Mutations in a minibinder designed against a MerR family regulator

The target was a MerR family transcriptional regulator from Actinomycetes, and the sequence used may represent one domain of it. The site spanned a helix bearing aromatic and basic side chains, the loop before it, nearby arginine-rich strands and a further helical patch. All structures and binding effects described here were computed; none was measured in a laboratory.

Target sequence: MSGRPEGLSIGQVARRTGLSVHTLRFYEREGVLLSAPARRAGRQRVYGEDDVAWLRLCVVLRASGMPLPEIRRYTELAREGEGTEGARLALLRDHEARVTDQMAELTRCLDLIRYKVAVYEDLTAAATGAPGHGCGGAPGAVDPAPHGAGPAGGTGGPGAE

Starting binder, 84 residues: PSIPEQIERLHREHPELLAFLADADEDDEFRDAAIAGLDLLIRNEGPSPENLARIAEARAEVRGLSGDAAEDLFLTVAIGVVNS

The two are predicted to dock like this:
Amino acid sequence: MSGRPEGLSIGQVARRTGLSVHTLRFYEREGVLLSAPARRAGRQRVYGEDDVAWLRLCVVLRASGMPLPEIRRYTELAREGEGTEGARLALLRDHEARVTDQMAELTRCLDLIRYKVAVYEDLTAAATGAPGHGCGGAPGAVDPAPHGAGPAGGTGGPGAE
Amino acid sequence: PSIPEQIERLHREHPELLAFLADADEDDEFRDAAIAGLDLLIRNEGPSPENLARIAEARAEVRGLSGDAAEDLFLTVAIGVVNS
């Protein structure tokens, strides 16, 4: 069973996780690592593959909006180990609920965007088509340029922002 | 944005401020790197009087800090200055 004889440098971990060395040292100080990295002769920080895996999880949790204090608490519970599974589950369920709510909001936003895309697809098809194309696709005569939709959003060109 | 995202933004947009910290390992190296970074903050675009005071206070404090605390203090000040 082969592993790296000397472990990973902070630079190697940075490349593997997509984090800068400065963020890695910050995470160490904030208690987000499973363990303090060992130091080899010459005082350099040394990391293992488990540290990389843990940091990749932290990247996902941060990218999905989990607050750093909650990640710290999750890490503390993971270090304690057996018997903390319920507390870790509770933290993850709270985060799952937040992500689910964010997805629902984005879905509502996407529905509006899709409607607007369809409107401008019809307008641009009408603008390039002959009269009678699709029976009602009058070219942009009633809709303004890209500012908005309809007469209520009957807007001037791009400067109506 | 949270502190980790601000560190990544600082690294991406102002790598010269963090350059000496990348290779620092002993407390004195972190203290020296923090001072060099604080001096760069002054030179780049002349901070406001409030930011100059923050930089001066941090510079005086660094000598009494551990390496970890010196790096933390510098990062906090640099993030504040570039965001102001």

In the starting model, the binder's first helix lay against target S20, H22, T23, F26, Y27, R62 and L68. Its second helix and the following loop reached target H22, R25, R39 and R43, and its fifth helix met target R25, R29 and R45. A script chose the mutations, and each mutant was made from and compared with the template, the best design up to that point.

(1) The first mutant combined E8N, L18Y and A22T. Binder E8 had packed against target L19 and S20 and hydrogen-bonded to S20 and T23. Binder L18 had rested on target H22, while A22 only grazed target V21, H22 and R25. Predicted affinity was much lower, and no reliable binding mode emerged. The shorter, neutral asparagine may have fallen short of the glutamate's partners, although tyrosine or threonine could also have crowded target H22.

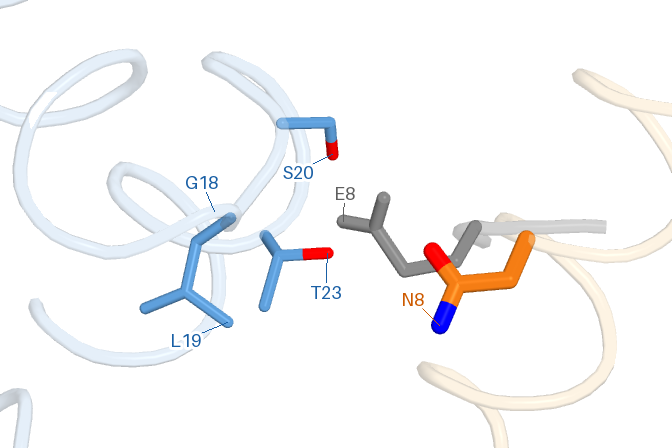
E8N beside target G18, L19, S20 and T23, with the old side chain in gray, the new one in orange and target residues in blue. Dashes in these pictures mark polar contacts in a single prediction; some don't hold up in repeat predictions, and the text doesn't count them.

(2) I7V shortened a first-helix side chain that lay across target H22, T23 and F26, and S84N changed the binder's last residue, which had no lasting target contact. The mutant came out far behind in the prediction and could not be placed with confidence. Poorer filling of this partly aromatic surface by valine seemed the likelier cause, though it was not tested alone.

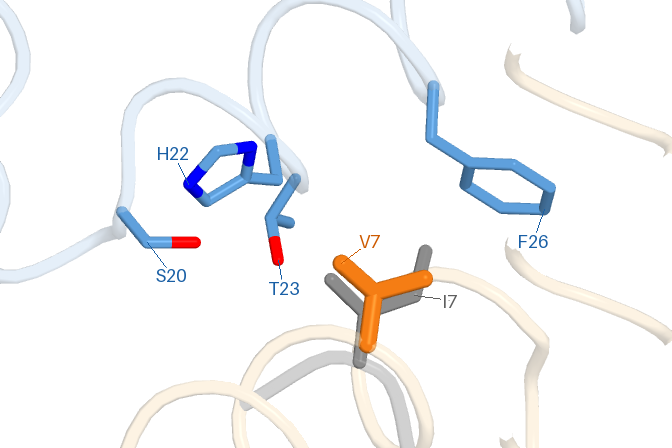
I7V overlaid on the template's pose, with target S20, H22, T23 and F26.

(3) E5A, A24L and E26P came next. Binder E5 and E26 had formed salt bridges with target R62 and R43, respectively, and the loop residue A24 had brushed target R25. The combination was predicted to be very harmful, leaving the pose uncertain. Neither alanine nor proline can pair with arginine, and proline may also have distorted the loop.

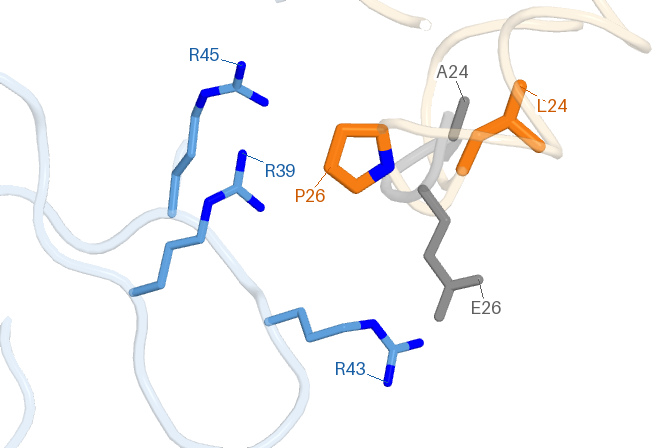
E26P and A24L overlaid on the template's pose, with target R39, R43 and R45.

(4) P4D replaced a first-helix proline packed against target F26, Y27 and L68, and A22E replaced the second-helix alanine at the edge of target H22. This mutant came out ahead in the prediction and became the template. Binder D4 kept the proline's packing while adding a hydrogen bond to target Y27 and a salt bridge to target R62. Binder E22 packed against and hydrogen-bonded to target H22, and binder D25 gained a hydrogen bond to the backbone of target Q44. Both new carboxylates plausibly suited this basic surface, but their contributions could not be separated.

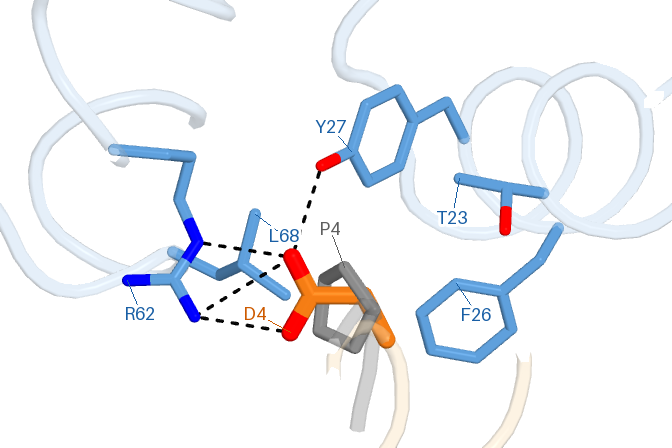
P4D among target T23, F26, Y27, R62 and L68.

(5) D4E lengthened the acid that engaged target F26, Y27, R62 and L68. It was accompanied by L18F, at the contact with target H22, and G46S, in a loop with no steady target contact. The three were predicted to destabilize the complex greatly, and no dependable pose was found. Since the charge was unchanged, fit may have mattered: glutamate could have overshot its partners, or phenylalanine could have been too bulky.

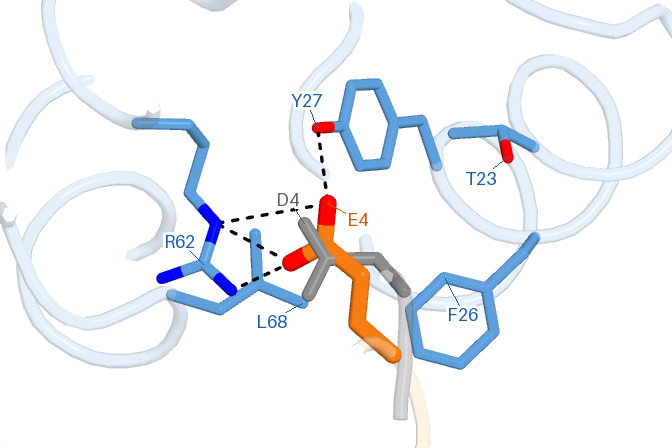
D4E with target T23, F26, Y27, R62 and L68.

(6) This mutant carried L21P, E22Q and E26F. The backbone of binder L21 had hydrogen-bonded to target R25, E22 had bonded to target H22, and E26 had packed and paired with target R43. Predicted affinity fell sharply, with no clear binding mode. Proline may have bent the second helix and displaced its backbone contact, while the other mutations removed negative charge facing a positive surface.

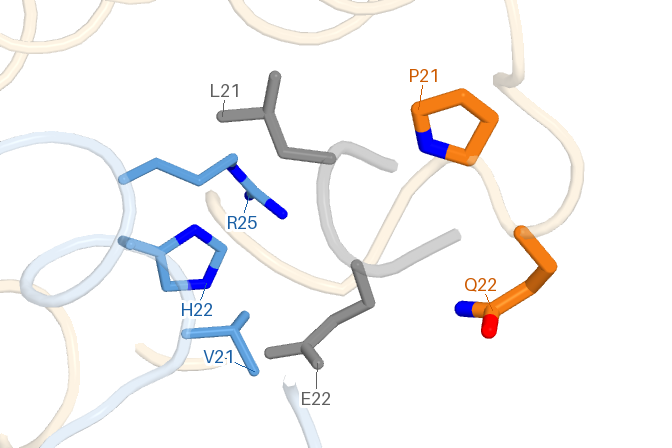
E22Q and L21P overlaid on the template's pose, with target V21, H22 and R25.

(7) L21R altered the same residue, whose backbone bonded to target R25, and L75D altered a fifth-helix leucine without a persistent target contact. The pair finished far behind in the prediction, and its placement was unresolved. The new arginine may have been repelled by target R25, or replacing leucines with charged residues may have weakened the binder's own core.

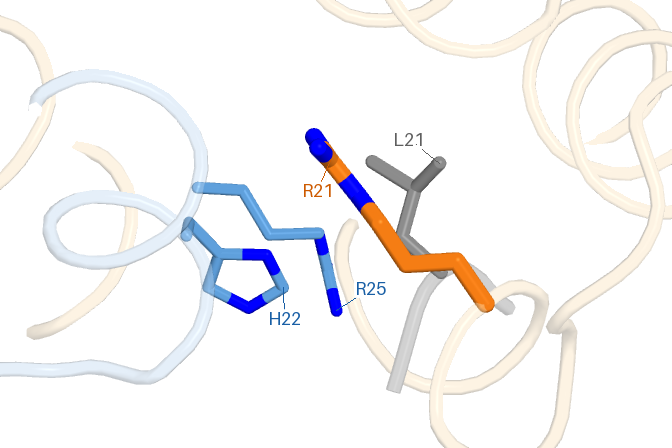
L21R overlaid on the template's pose, with target H22 and R25.

(8) S2R, E26T and L75E were introduced together. Binder S2 had hydrogen-bonded to target R62, E26 had formed a salt bridge with target R43, and L75 had made no regular contact. The set was predicted to be highly harmful and gave no trustworthy pose. Placing arginine beside target R62 and withdrawing the acid from target R43 probably both worsened the charge match, though a charge at binder position 75 could again have disturbed the fold.

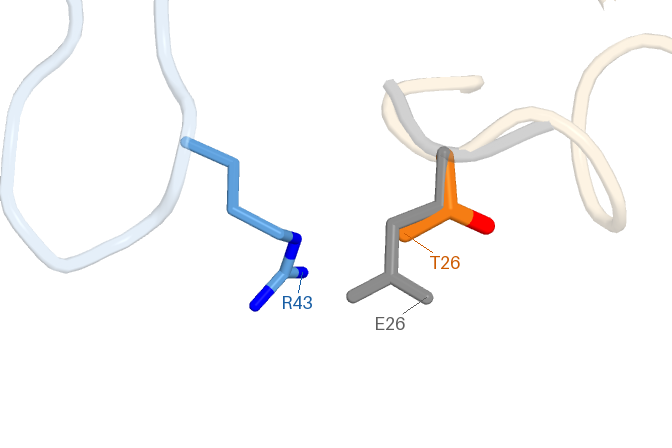
E26T overlaid on the template's pose, with target R43.

(9) I3P changed a residue at the start of the first helix that packed against target F26. E45M and S48T changed positions with no stable target contact. Predicted affinity was higher, and all three were carried into the new template. Binder P3 still lay on target F26, and M45 and T48 formed no lasting contacts. Binder I7 lost its packing on target T23, and binder D25 its salt bridge to target R39. The contacts did not explain the gain; proline is often well accommodated in a helix's first turn and may have steadied it.

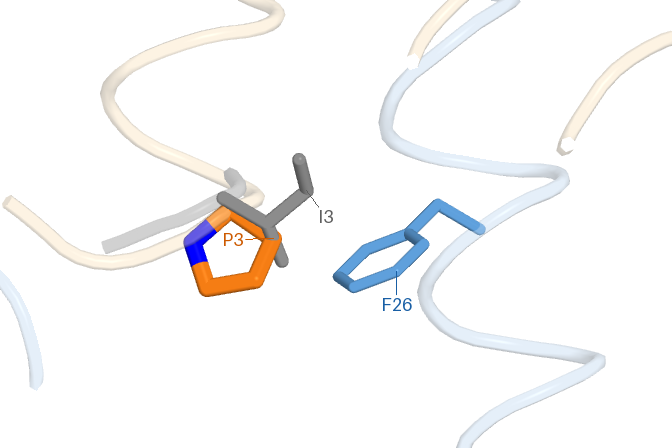
I3P against target F26.

(10) E8S shortened the glutamate hydrogen-bonded to target T23 and to the side chain and backbone of target S20. D72W replaced a fifth-helix aspartate that packed and paired with target R29. The mutations were predicted to destabilize the complex strongly. Binder S8 only skimmed target T23, and W72 packed against target F26 and R29 without the salt bridge. The added aromatic contact apparently could not make up for the lost polar bonds.

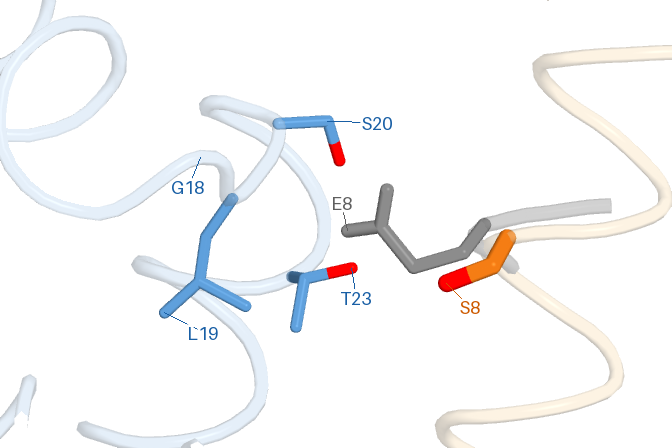
E8S with target G18, L19, S20 and T23.

(11) H11F and E71M followed. Binder H11 had leaned on target S20 and H22, and E71 had packed against target R25 and formed salt bridges with both R25 and R29. The mutant came out far behind in the prediction, without a credible pose. Methionine has roughly the reach of glutamate but no charge, so it probably left those arginines less well compensated. The phenyl ring may also have fitted poorly beside target S20.

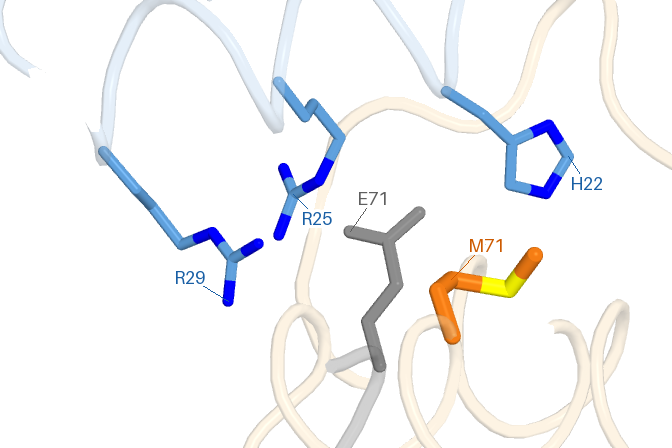
E71M with target H22, R25 and R29.

(12) E5Q, E8L and L18K altered the binder's salt bridge to target R62, its hydrogen bonds to target S20 and T23, and its packing on target H22, respectively. Predicted affinity was far lower, and the binder's position could not be established. Glutamine lacks the charge and leucine's side chain cannot hydrogen-bond, while lysine brought positive charge toward a basic site. Any of these could have contributed.

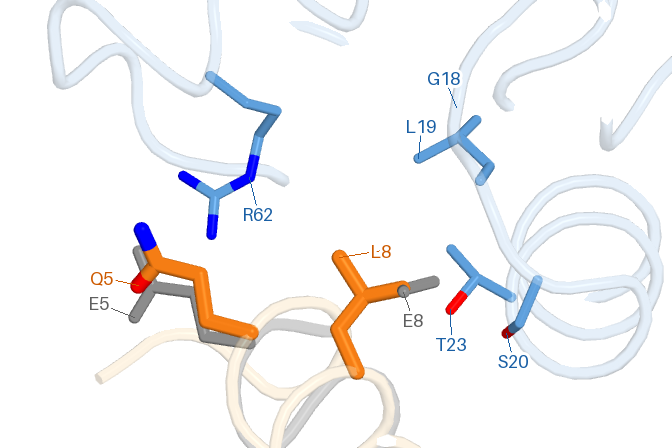
E8L and E5Q overlaid on the template's pose, with target G18, L19, S20, T23 and R62.

(13) P3K replaced the proline on target F26, while D4P and E22A restored starting residues. Binder D4 had bonded to target Y27 and R62, and E22 at this stage only packed against target H22. The changes were predicted to be severely harmful, and no firm pose resulted. Undoing the mutations of mutant 4 presumably surrendered their benefit, and lysine may have added repulsion from nearby arginines.

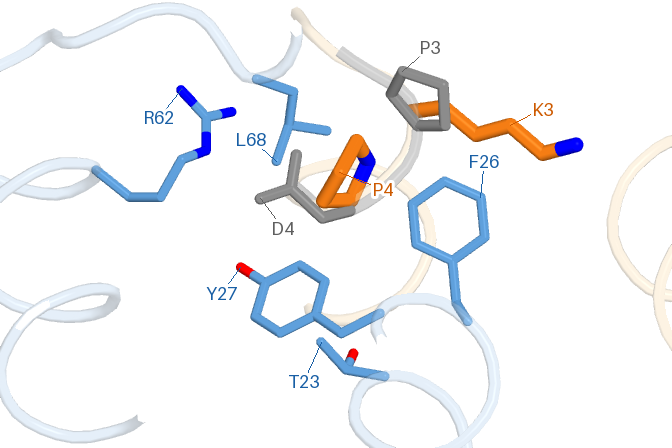
D4P and P3K overlaid on the template's pose, with target T23, F26, Y27, R62 and L68.

(14) H11A trimmed the side chain resting on target S20 and H22. F20E and L40A, in the binder's second and third helices, changed residues with no consistent target contact. Together they were predicted to stabilize the complex, and this mutant became the template. Binder A11 scarcely reached target S20 and H22, E20 and A40 made no steady contacts, and binder I7 regained its packing on target T23. A smaller residue at position 11 may have let the first helix settle closer, or the extra negative charge may have helped at long range.

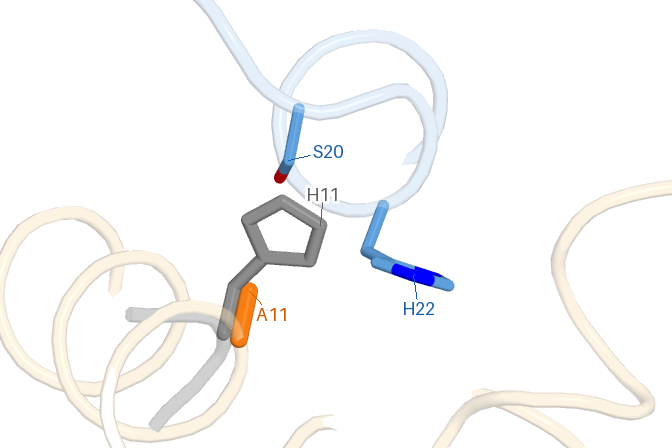
H11A beside target S20 and H22.

(15) A24I, F30N and E71S all changed residues near target R25. Binder A24 had grazed it, F30 had packed against it, and E71 had paired with both it and target R29. Predicted affinity dropped steeply. The backbone of binder I24 and the new N30 hydrogen-bonded to target R25, and S71 bonded to target H22. Binder D25 gained a salt bridge to target R25 and packing on target I10, and E8 gained packing on target L19. However, binder L21 lost its bond to target R25, and binder E26 and D68 lost packing on target R43 and R29, respectively. The rearranged contacts seemed a poor substitute for the phenylalanine's packing and the salt bridges of E71.

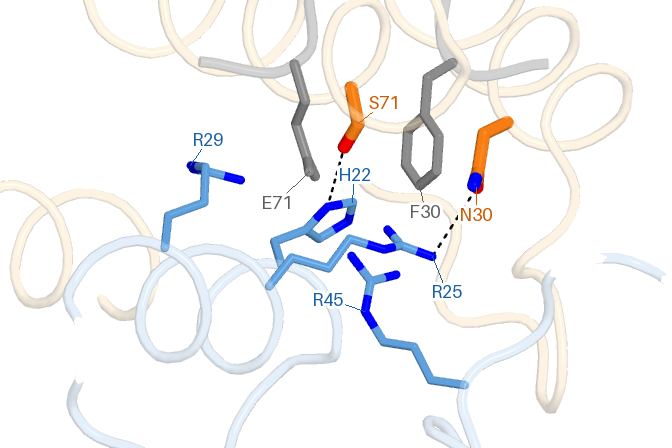
E71S and F30N with target H22, R25, R29 and R45.

(16) This mutant combined E5D, I7A and A24R. Binder E5 had paired with target R62, I7 had covered target H22, T23 and F26, and A24 had lain just within reach of target R25. It fell far behind in the prediction and had no well-defined pose. Alanine probably left a gap at position 7, as suspected for valine earlier. Aspartate may also have been too short, and the new arginine may have repelled target R25.

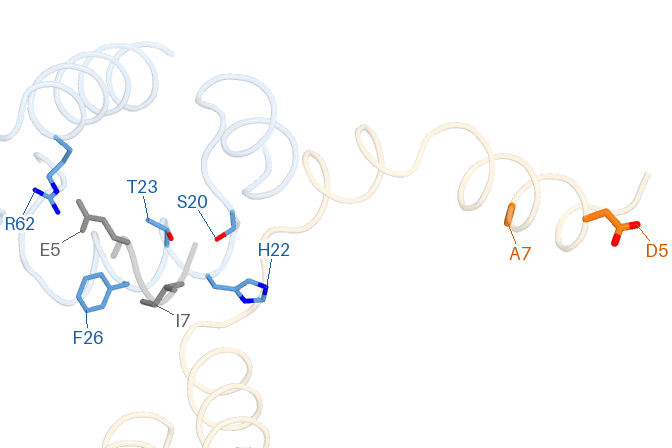
I7A and E5D overlaid on the template's pose, with target S20, H22, T23, F26 and R62.

(17) L21I, E22D and A24I altered the second helix and the adjoining loop. The backbone of binder L21 had bonded to target R25, E22 by now only brushed target V21, H22 and R25, and A24 grazed R25. The mutations were predicted to destabilize the complex substantially. Nevertheless, binder I21 kept the backbone bond and packed on target H22, D22 hydrogen-bonded to that histidine, and the backbone of I24 bonded to target R25. Binder D25 gained a salt bridge and a backbone hydrogen bond with target R45, and binder D27 paired with target R39. These contacts did not account for the loss, though the branched isoleucines may have strained the backbone.

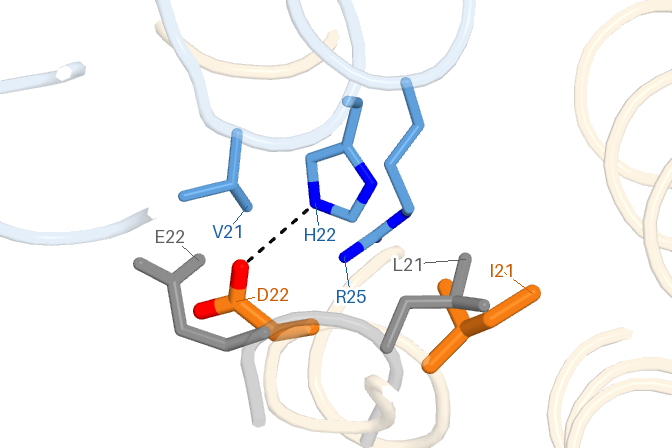
E22D and L21I with target V21, H22 and R25.

The best design overall was mutant 14, which carried I3P, P4D, H11A, F20E, A22E, L40A, E45M and S48T. Its interface was modelled with confidence, and its predicted affinity was far higher than that of the starting binder.

Final binder: PSPDEQIERLAREHPELLAELEDADEDDEFRDAAIAGLDALIRNMGPTPENLARIAEARAEVRGLSGDAAEDLFLTVAIGVVNS

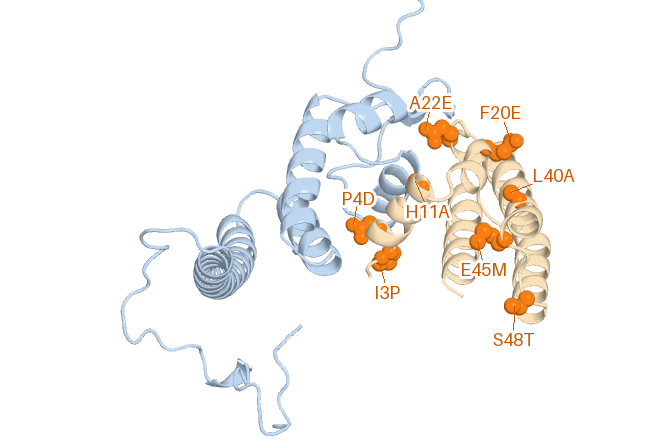
The final complex, with the target in pale blue, the binder in pale orange and side chains that differ from the start as orange spheres.

Because every mutant carried several mutations, the preferences at individual positions remained inferences. Overall, the predictions favored an acidic binder with compact hydrophobic contacts. Binder D4 and E5 paired with target R62, supported by a hydrogen bond from S2, and D4 also bonded to target Y27. Binder E26 paired with target R43, D68 with target R45, E71 with target R25 and R29, and D72 with target R29. Glutamate at binder position 8 was favored for bonding to target S20 and T23. Binder P3 and I7 covered target F26, I7 and L18 met target H22, and F30 and the backbone of L21 held target R25.

The predictions argued against neutralizing these acids or changing their length, placing lysine or arginine near the site, shrinking binder I7, enlarging L18 or A24, replacing L21, and putting a charge at binder position 75. They favored designs with a small residue at binder position 11 and the established charge pairs intact over designs that merely added contacts.